Substitutions in a minibinder against ribosomal protein bS20

The target was small ribosomal subunit protein bS20 from Nitrospirota.

Target sequence: MKRARQALKRNLHNKAIRSGVKTVIKKVETATASGNREDAGKSLIKAVKALNKAASKGVIPKNTASRNISRLTRKVNALQPRADLSQAGAA

Starting binder sequence: NPLLFRLYDEISMLAMAVMNIPGATQEQIEEADDITDRGHDTANAAMDIADDAGDNLTDADRRAIQSKITTLRSLIRQLRGLRRRALANQ

Backbone model:
Amino acid sequence: MKRARQALKRNLHNKAIRSGVKTVIKKVETATASGNREDAGKSLIKAVKALNKAASKGVIPKNTASRNISRLTRKVNALQPRADLSQAGAA
Amino acid sequence: NPLLFRLYDEISMLAMAVMNIPGATQEQIEEADDITDRGHDTANAAMDIADDAGDNLTDADRRAIQSKITTLRSLIRQLRGLRRRALANQ
């Protein structure tokens, strides 16, 4: 009884953490796809916190969290215009 | 589930390896990113089935999880091939 109840709580907790991570990653991807640089940056900060928390809780591998942070950061950085690209907006 | 955890981690490792290859094309980097996204969704869906079932895993649940493991292994093979091609560009 006690072990079955602890396992159920752990399963629900792990599922909630996975769902939260999926949500914050989706927000980064949506903001990036829409070109909304400010929302992408804000969403990235939230995704970094959620991924690190999930790794700390053992819900995802620590190295997977780090790699996902790097992957999402690359997507957000691709939205930032370089100094020479900011002049292309004349068209 | 130790197998799902390992496959999840292997996909992220291989994708990052592709992205860090100096000869990788932008198309190859985007392909690795797409495979990571698909792998993430597939692994999470399999883990959700297992967590929802608990001790009451049905035969349908087992088949669904196995189908997702097969997909994850296919994505890993795709990443290994992509890594090989990106290394050949150097």

All structures and binding effects described here were computed rather than measured.

Carrying M to Y at position 47, the binder was predicted to bind far worse than the starting design, which remained the incumbent. M47, on the binder's second helix, had rested against target R18 and hydrogen-bonded to it through the backbone. The variant had no reliable pose, but a rigid ring may have fitted less easily than flexible methionine.

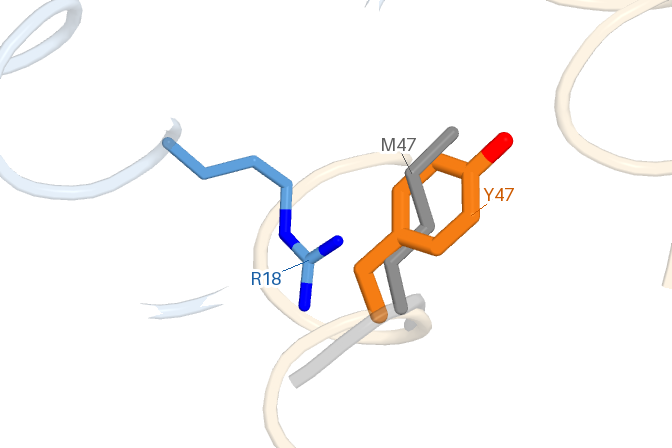
M to Y at position 47, overlaid on the incumbent's pose, with the old side chain gray, the new one orange and target R18 blue. Only one of the repeated predictions is pictured each time, with dashes for its possible hydrogen bonds; a bond that most other predictions lack is treated as absent in the text.

Given N to W at position 20, the variant was expected to fall far short of the incumbent. N20, on the binder's first helix, had hydrogen-bonded to target R74. No dependable complex emerged, though tryptophan's bulk and its lack of an oxygen to accept that bond were plausible causes.

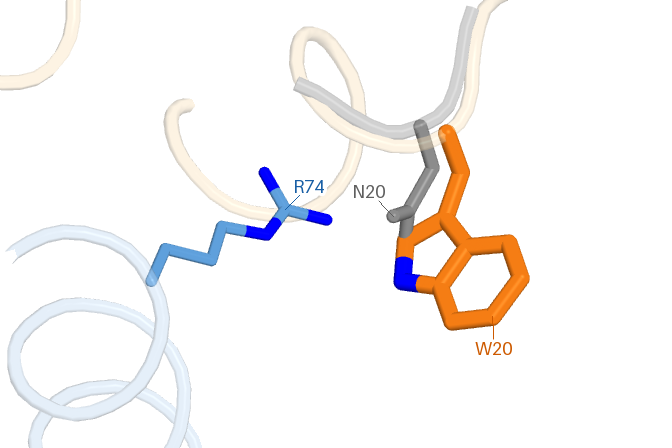
N to W at position 20, overlaid on the incumbent's pose beside target R74.

Adding N to D at position 44 and M to E at position 47 made predicted binding much weaker. Binder N44 had only grazed target R18, while M47 lay against it. Acids near an arginine might seem attractive, but the variant could not be placed with confidence, and neither substitution could be blamed alone.

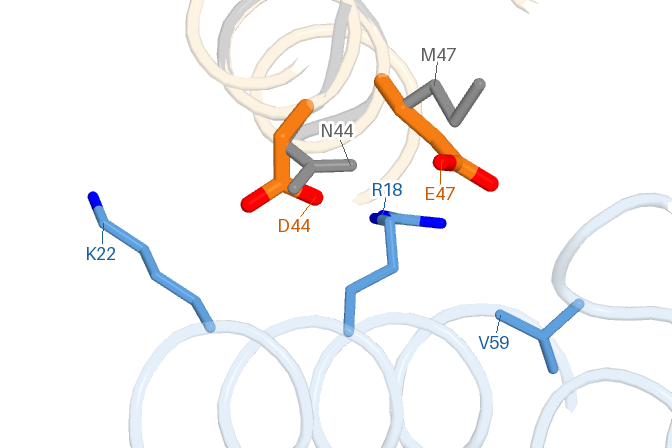
N to D at position 44 and M to E at position 47, overlaid near target R18, K22 and V59.

For the variant with D to T at position 9, M to K at position 19 and R to D at position 63, the computed result was a large loss. Binder D9 had touched target P61, hydrogen-bonded to T64 and formed a salt bridge with R67. Binder M19 had leaned on target R71, and binder R63 had no lasting contact. The new pose was uncertain, but removing an acid and adding a lysine near arginines may have been costly.

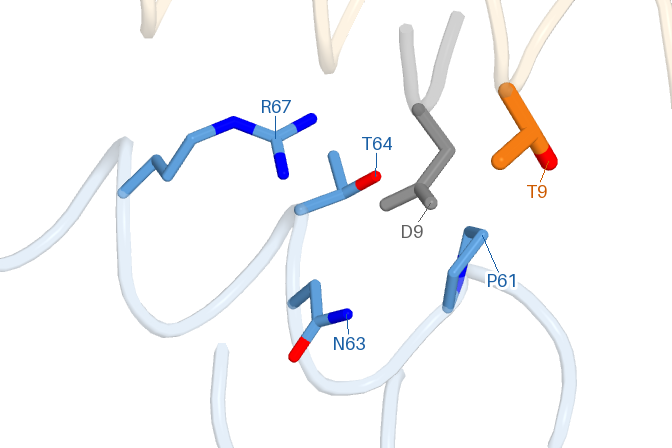
D to T at position 9, with target P61, N63, T64 and R67.

Under H to F at position 40, modelled binding was severely impaired. H40, on the binder's second helix, had only brushed target N68, and no trustworthy pose explained the loss. Possibly this spot needed a polar group, which phenylalanine lacks.

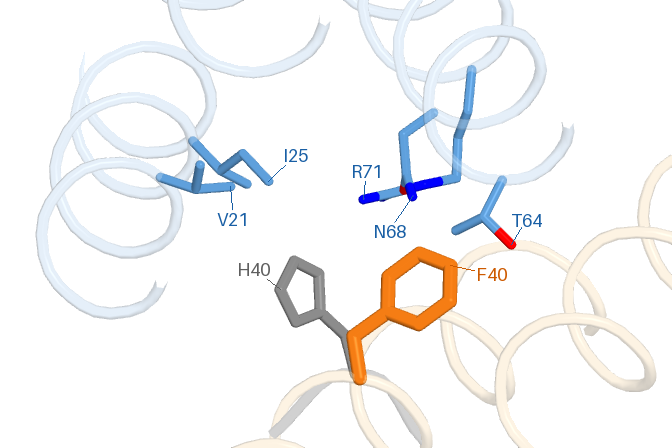
H to F at position 40, overlaid near target V21, I25 and N68.

Carrying F to I at position 5, S to Y at position 12 and D to W at position 33, the binder was predicted to bind far worse. Binder F5 had covered target V59, I60 and P61, binder S12 had hydrogen-bonded to target T64 and R67, and binder D33 had paired with target R71 and K75. With no credible pose, crowding could not be distinguished from lost charge.

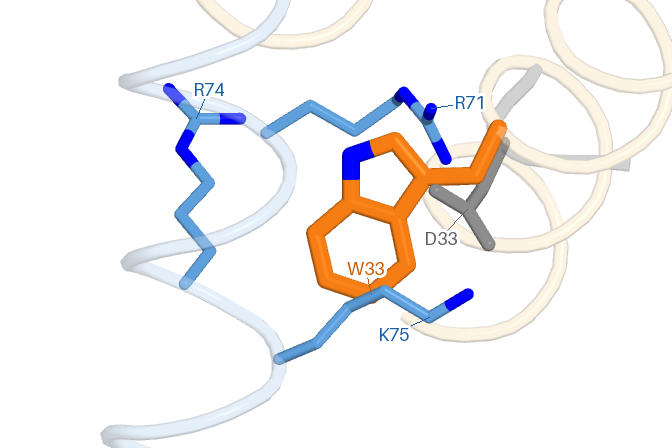
D to W at position 33, overlaid near target R71, R74 and K75.

Given M to N at position 16, the variant was expected to surpass the incumbent, and it took its place. Both side chains lay against target R67 from the binder's first helix. A small amide may have suited the charged surroundings, but the contacts did not explain the gain.

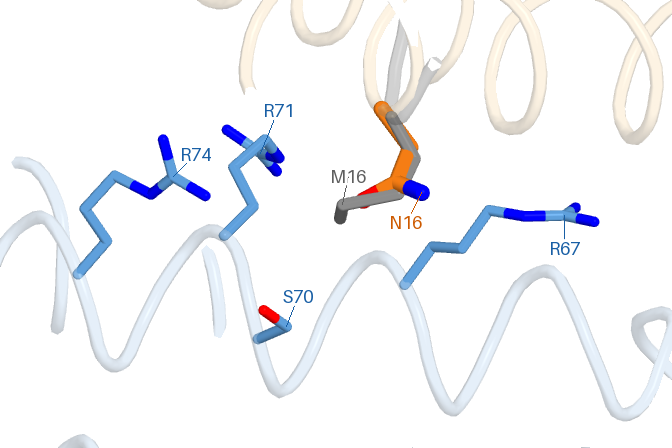
M to N at position 16, with target R67, S70, R71 and R74.

Adding F to K at position 5 and D to Y at position 33 was predicted to weaken binding greatly, and it left the pose unresolved. The lysine put a charge where a ring had met the target's nonpolar V59, I60 and P61, while tyrosine could not keep the salt bridges to target R71 and K75. Either could have hurt.

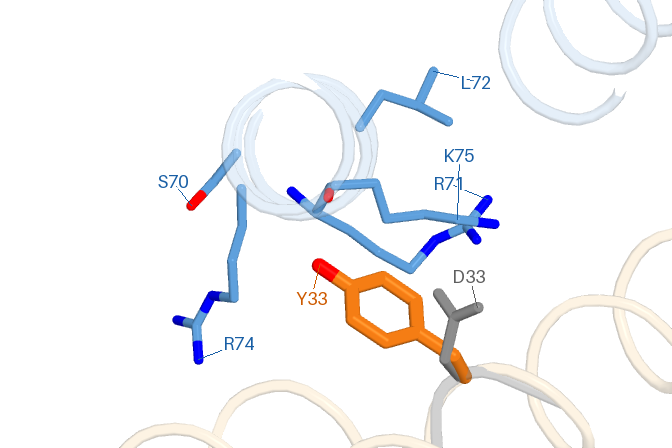
D to Y at position 33, overlaid near target R71, R74 and K75.

When D to E at position 48 was examined, the result was a large predicted loss. Binder D48 had lain against target K15 and formed a salt bridge with R18. The variant gave no reliable complex. Since the charge was unchanged, side-chain length probably mattered.

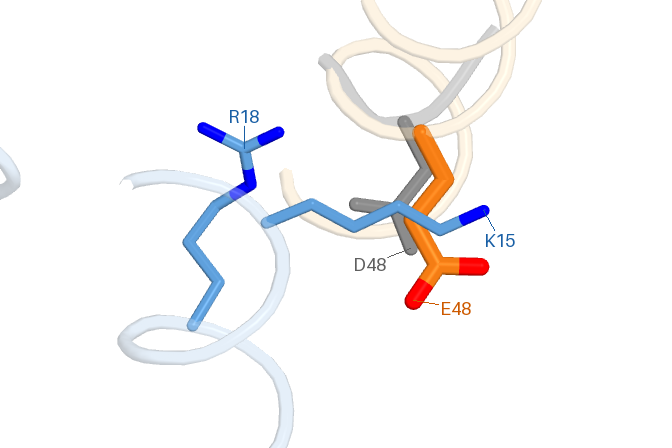
D to E at position 48, overlaid near target K15 and R18.

Under T to G at position 36 and H to D at position 40, computed binding was greatly improved, and this variant became the incumbent. Binder T36 had rested on target R71, whereas G36 hydrogen-bonded through its backbone to target R67. Binder D40 replaced faint contacts with a salt bridge to target R67 and a hydrogen bond to N68. Meanwhile, binder D9 traded its bonds to target T64 and R67 for bonds to N63. Glycine may have made room for the arginine to reach the new acid, although neither substitution was tried alone.

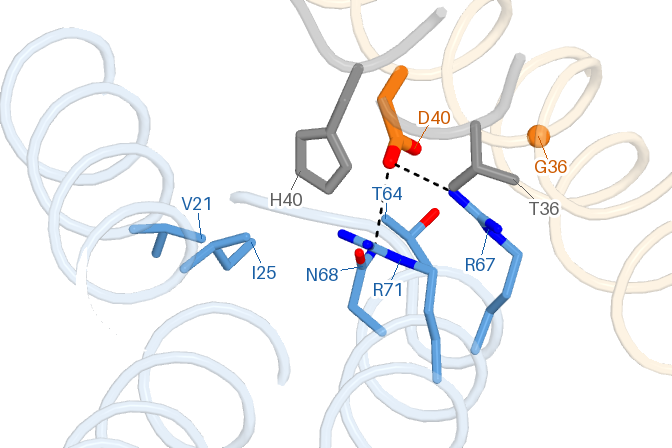
T to G at position 36 and H to D at position 40, with target R67, N68 and R71.

Carrying S to R at position 12 and N to D at position 44, the binder was modelled as binding far worse, with no settled pose. Binder S12 had nestled against target N63, T64 and R67, where a long, positive side chain might have been crowded and repelled. Binder N44 had scarcely reached target R18, but its replacement could also have contributed.

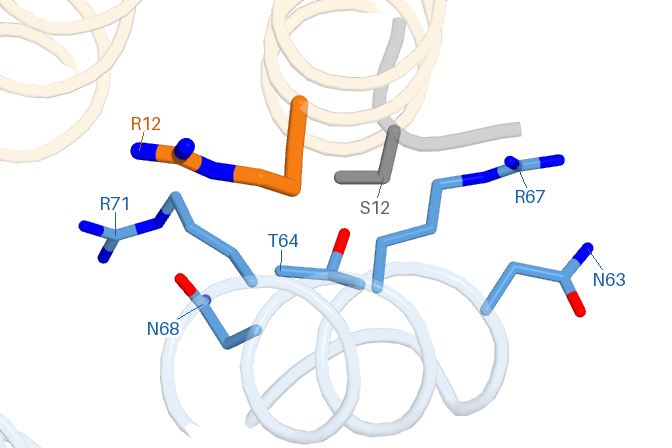
S to R at position 12, with target N63, T64 and R67.

Given F to L at position 5, S to N at position 12 and D to E at position 37, the variant was expected to fall far below the incumbent. Binder F5 had spanned the target loop from G58 to P61, but L5 only skimmed P61. Binder E37 lost the salt bridges to target R67 and R71. New hydrogen bonds, including one from binder N12 to target R67, apparently did not compensate.

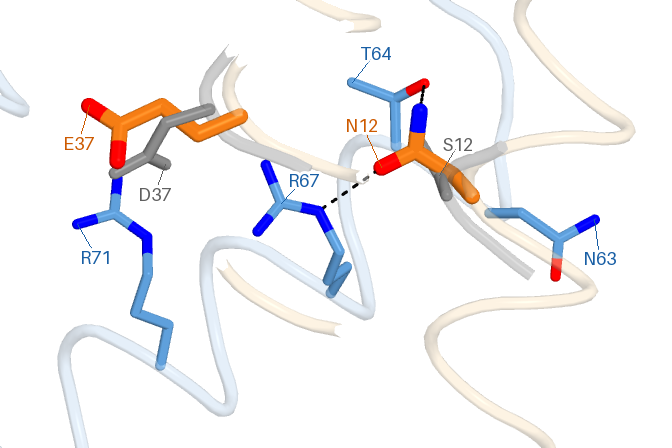
S to N at position 12 and D to E at position 37, with target N63, T64, R67 and R71.

Adding D to T at position 9 alone made predicted binding weaker. Binder D9 had touched target P61 and hydrogen-bonded to both the backbone and side chain of N63, while T9 merely grazed P61. Neighboring contacts shifted too, but losing this position's hold on target N63 was a likely cost.

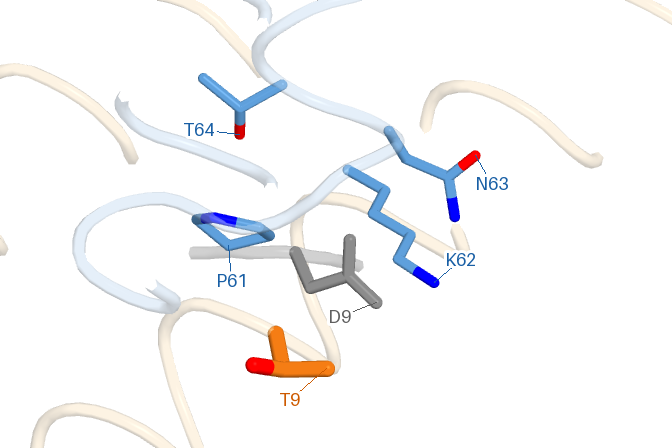
D to T at position 9, with target P61, K62, N63 and T64.

For D to E at position 9 with D to N at position 37, the computed result was a loss. Binder E9 kept target P61 but let go of N63, and binder N37 made hydrogen bonds to target R67 and R71 in place of salt bridges. Both substitutions looked conservative, yet extra length in one or missing charge in the other may have loosened the interface.

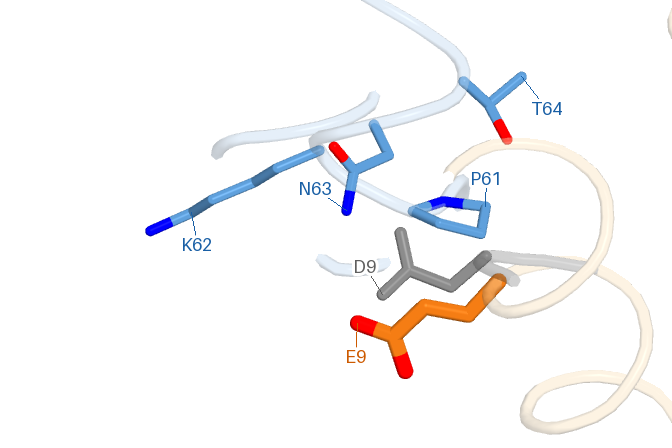
D to E at position 9, with target P61, K62, N63 and T64.

Under I to L at position 35, predicted binding was essentially preserved, and the incumbent stayed. Neither side chain made a lasting target contact from the binder's second helix, which probably explained the indifference.

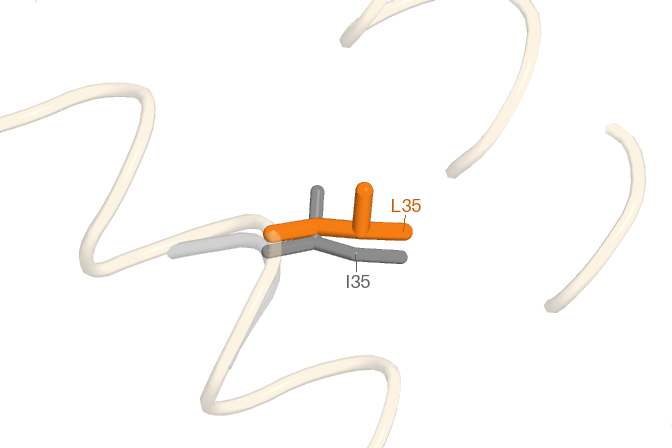
I to L at position 35, with no target residue close enough to draw.

Carrying S to R at position 12 and M to L at position 47, the binder was predicted to bind far worse and could not be placed reliably. Arginine again may have fitted poorly beside target N63, T64 and R67, while branched leucine may have disturbed the contact with target R18.

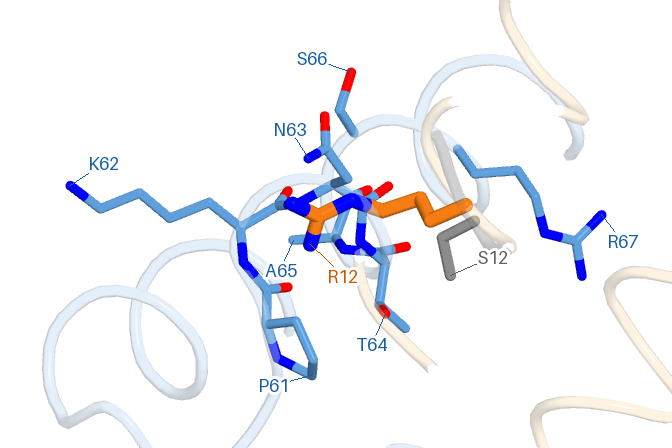
S to R at position 12, overlaid near target N63, T64 and R67.

Given Y to H at position 8, N to M at position 16 and M to V at position 19, the variant was expected to outdo the incumbent, and it was carried forward. Binder H8 kept tyrosine's contacts with target P61 and T64 and added a hydrogen bond to T64. The restored M16 reached target N63 and S66 as well as R67, and binder V19 retained contact with target R74. Because methionine had earlier fared worse than asparagine at position 16, the gain may have come from the other substitutions or the altered surroundings.

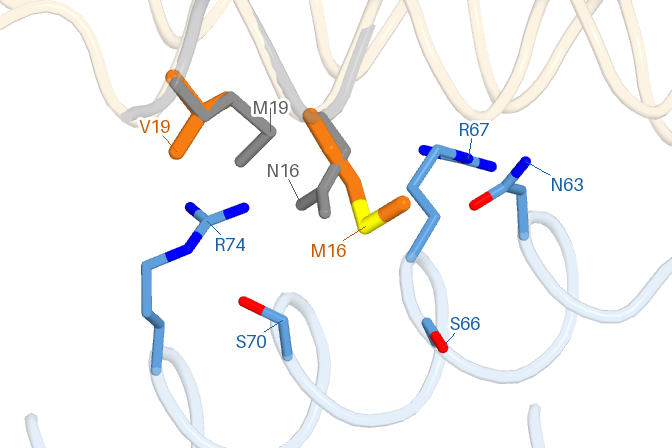
N to M at position 16 and M to V at position 19, with target N63, S66, R67 and R74.

Adding M to D at position 16 made little difference to predicted binding, so the incumbent remained. Binder D16 still touched target R67, without a salt bridge, but no longer reached N63 or S66. General attraction to the basic surface may have offset the lost packing.

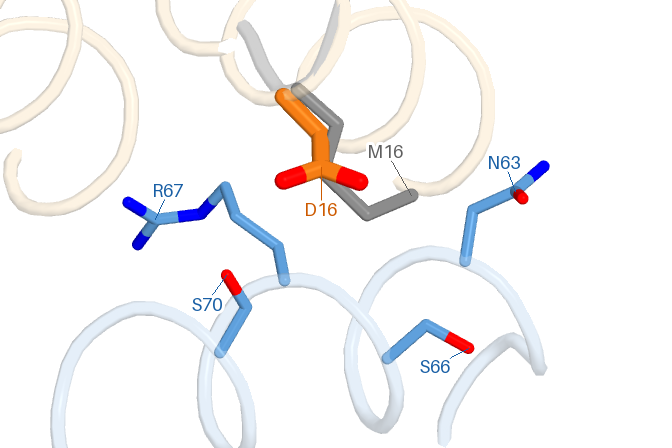
M to D at position 16, with target N63, S66, R67 and S70.

For F to M at position 5 with D to M at position 9, the computed result was approximate parity, and the incumbent was kept. Binder M5 still covered target I60 and P61. Binder M9 touched target P61 and N63, hydrogen-bonding to the latter through its own backbone. Flexible nonpolar chains seemingly preserved enough contact, although binder H8 lost its bond to target T64.

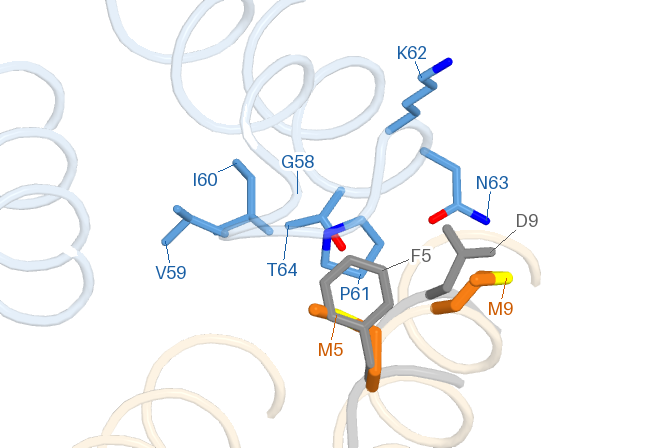
F to M at position 5 and D to M at position 9, with target I60, P61 and N63.

The best design overall carried Y to H at position 8, M to V at position 19, T to G at position 36 and H to D at position 40, with position 16 back at methionine. It was predicted to bind far better than the start.

Final binder sequence: NPLLFRLHDEISMLAMAVVNIPGATQEQIEEADDIGDRGDDTANAAMDIADDAGDNLTDADRRAIQSKITTLRSLIRQLRGLRRRALANQ

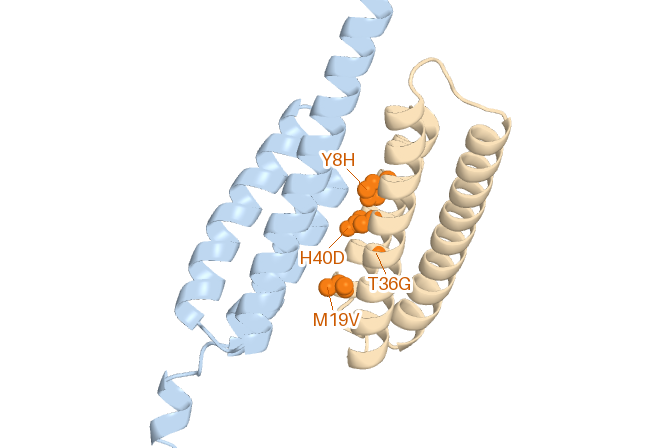
The final complex, with the target pale blue, the binder pale orange and side chains that differ from the start as orange spheres.

The predictions favored a binder whose second helix offered short acids to this basic target. Binder D33, D37 and D40 engaged the target's cluster of R67, R71 and R74, and the largest gain came from G36 and D40 together. Farther along, binder D48, D51 and D52 paired with target K15 and R18, while flexible M47 lay against the same arginine.

On the first helix, they favored phenylalanine or methionine at position 5 against target I60 and P61, a residue at position 9 that held target N63, and a small serine at position 12 beside target T64. Binder H8 and V19 belonged to a favorable combination, and position 16 accepted varied chemistry. The predictions argued against large aromatics at positions 20, 40 and 47 and a longer acid at position 48. Less certainly, because those substitutions came in groups, they also disfavored bulk at position 12, aromatics at position 33 and replacing the aspartate at position 37.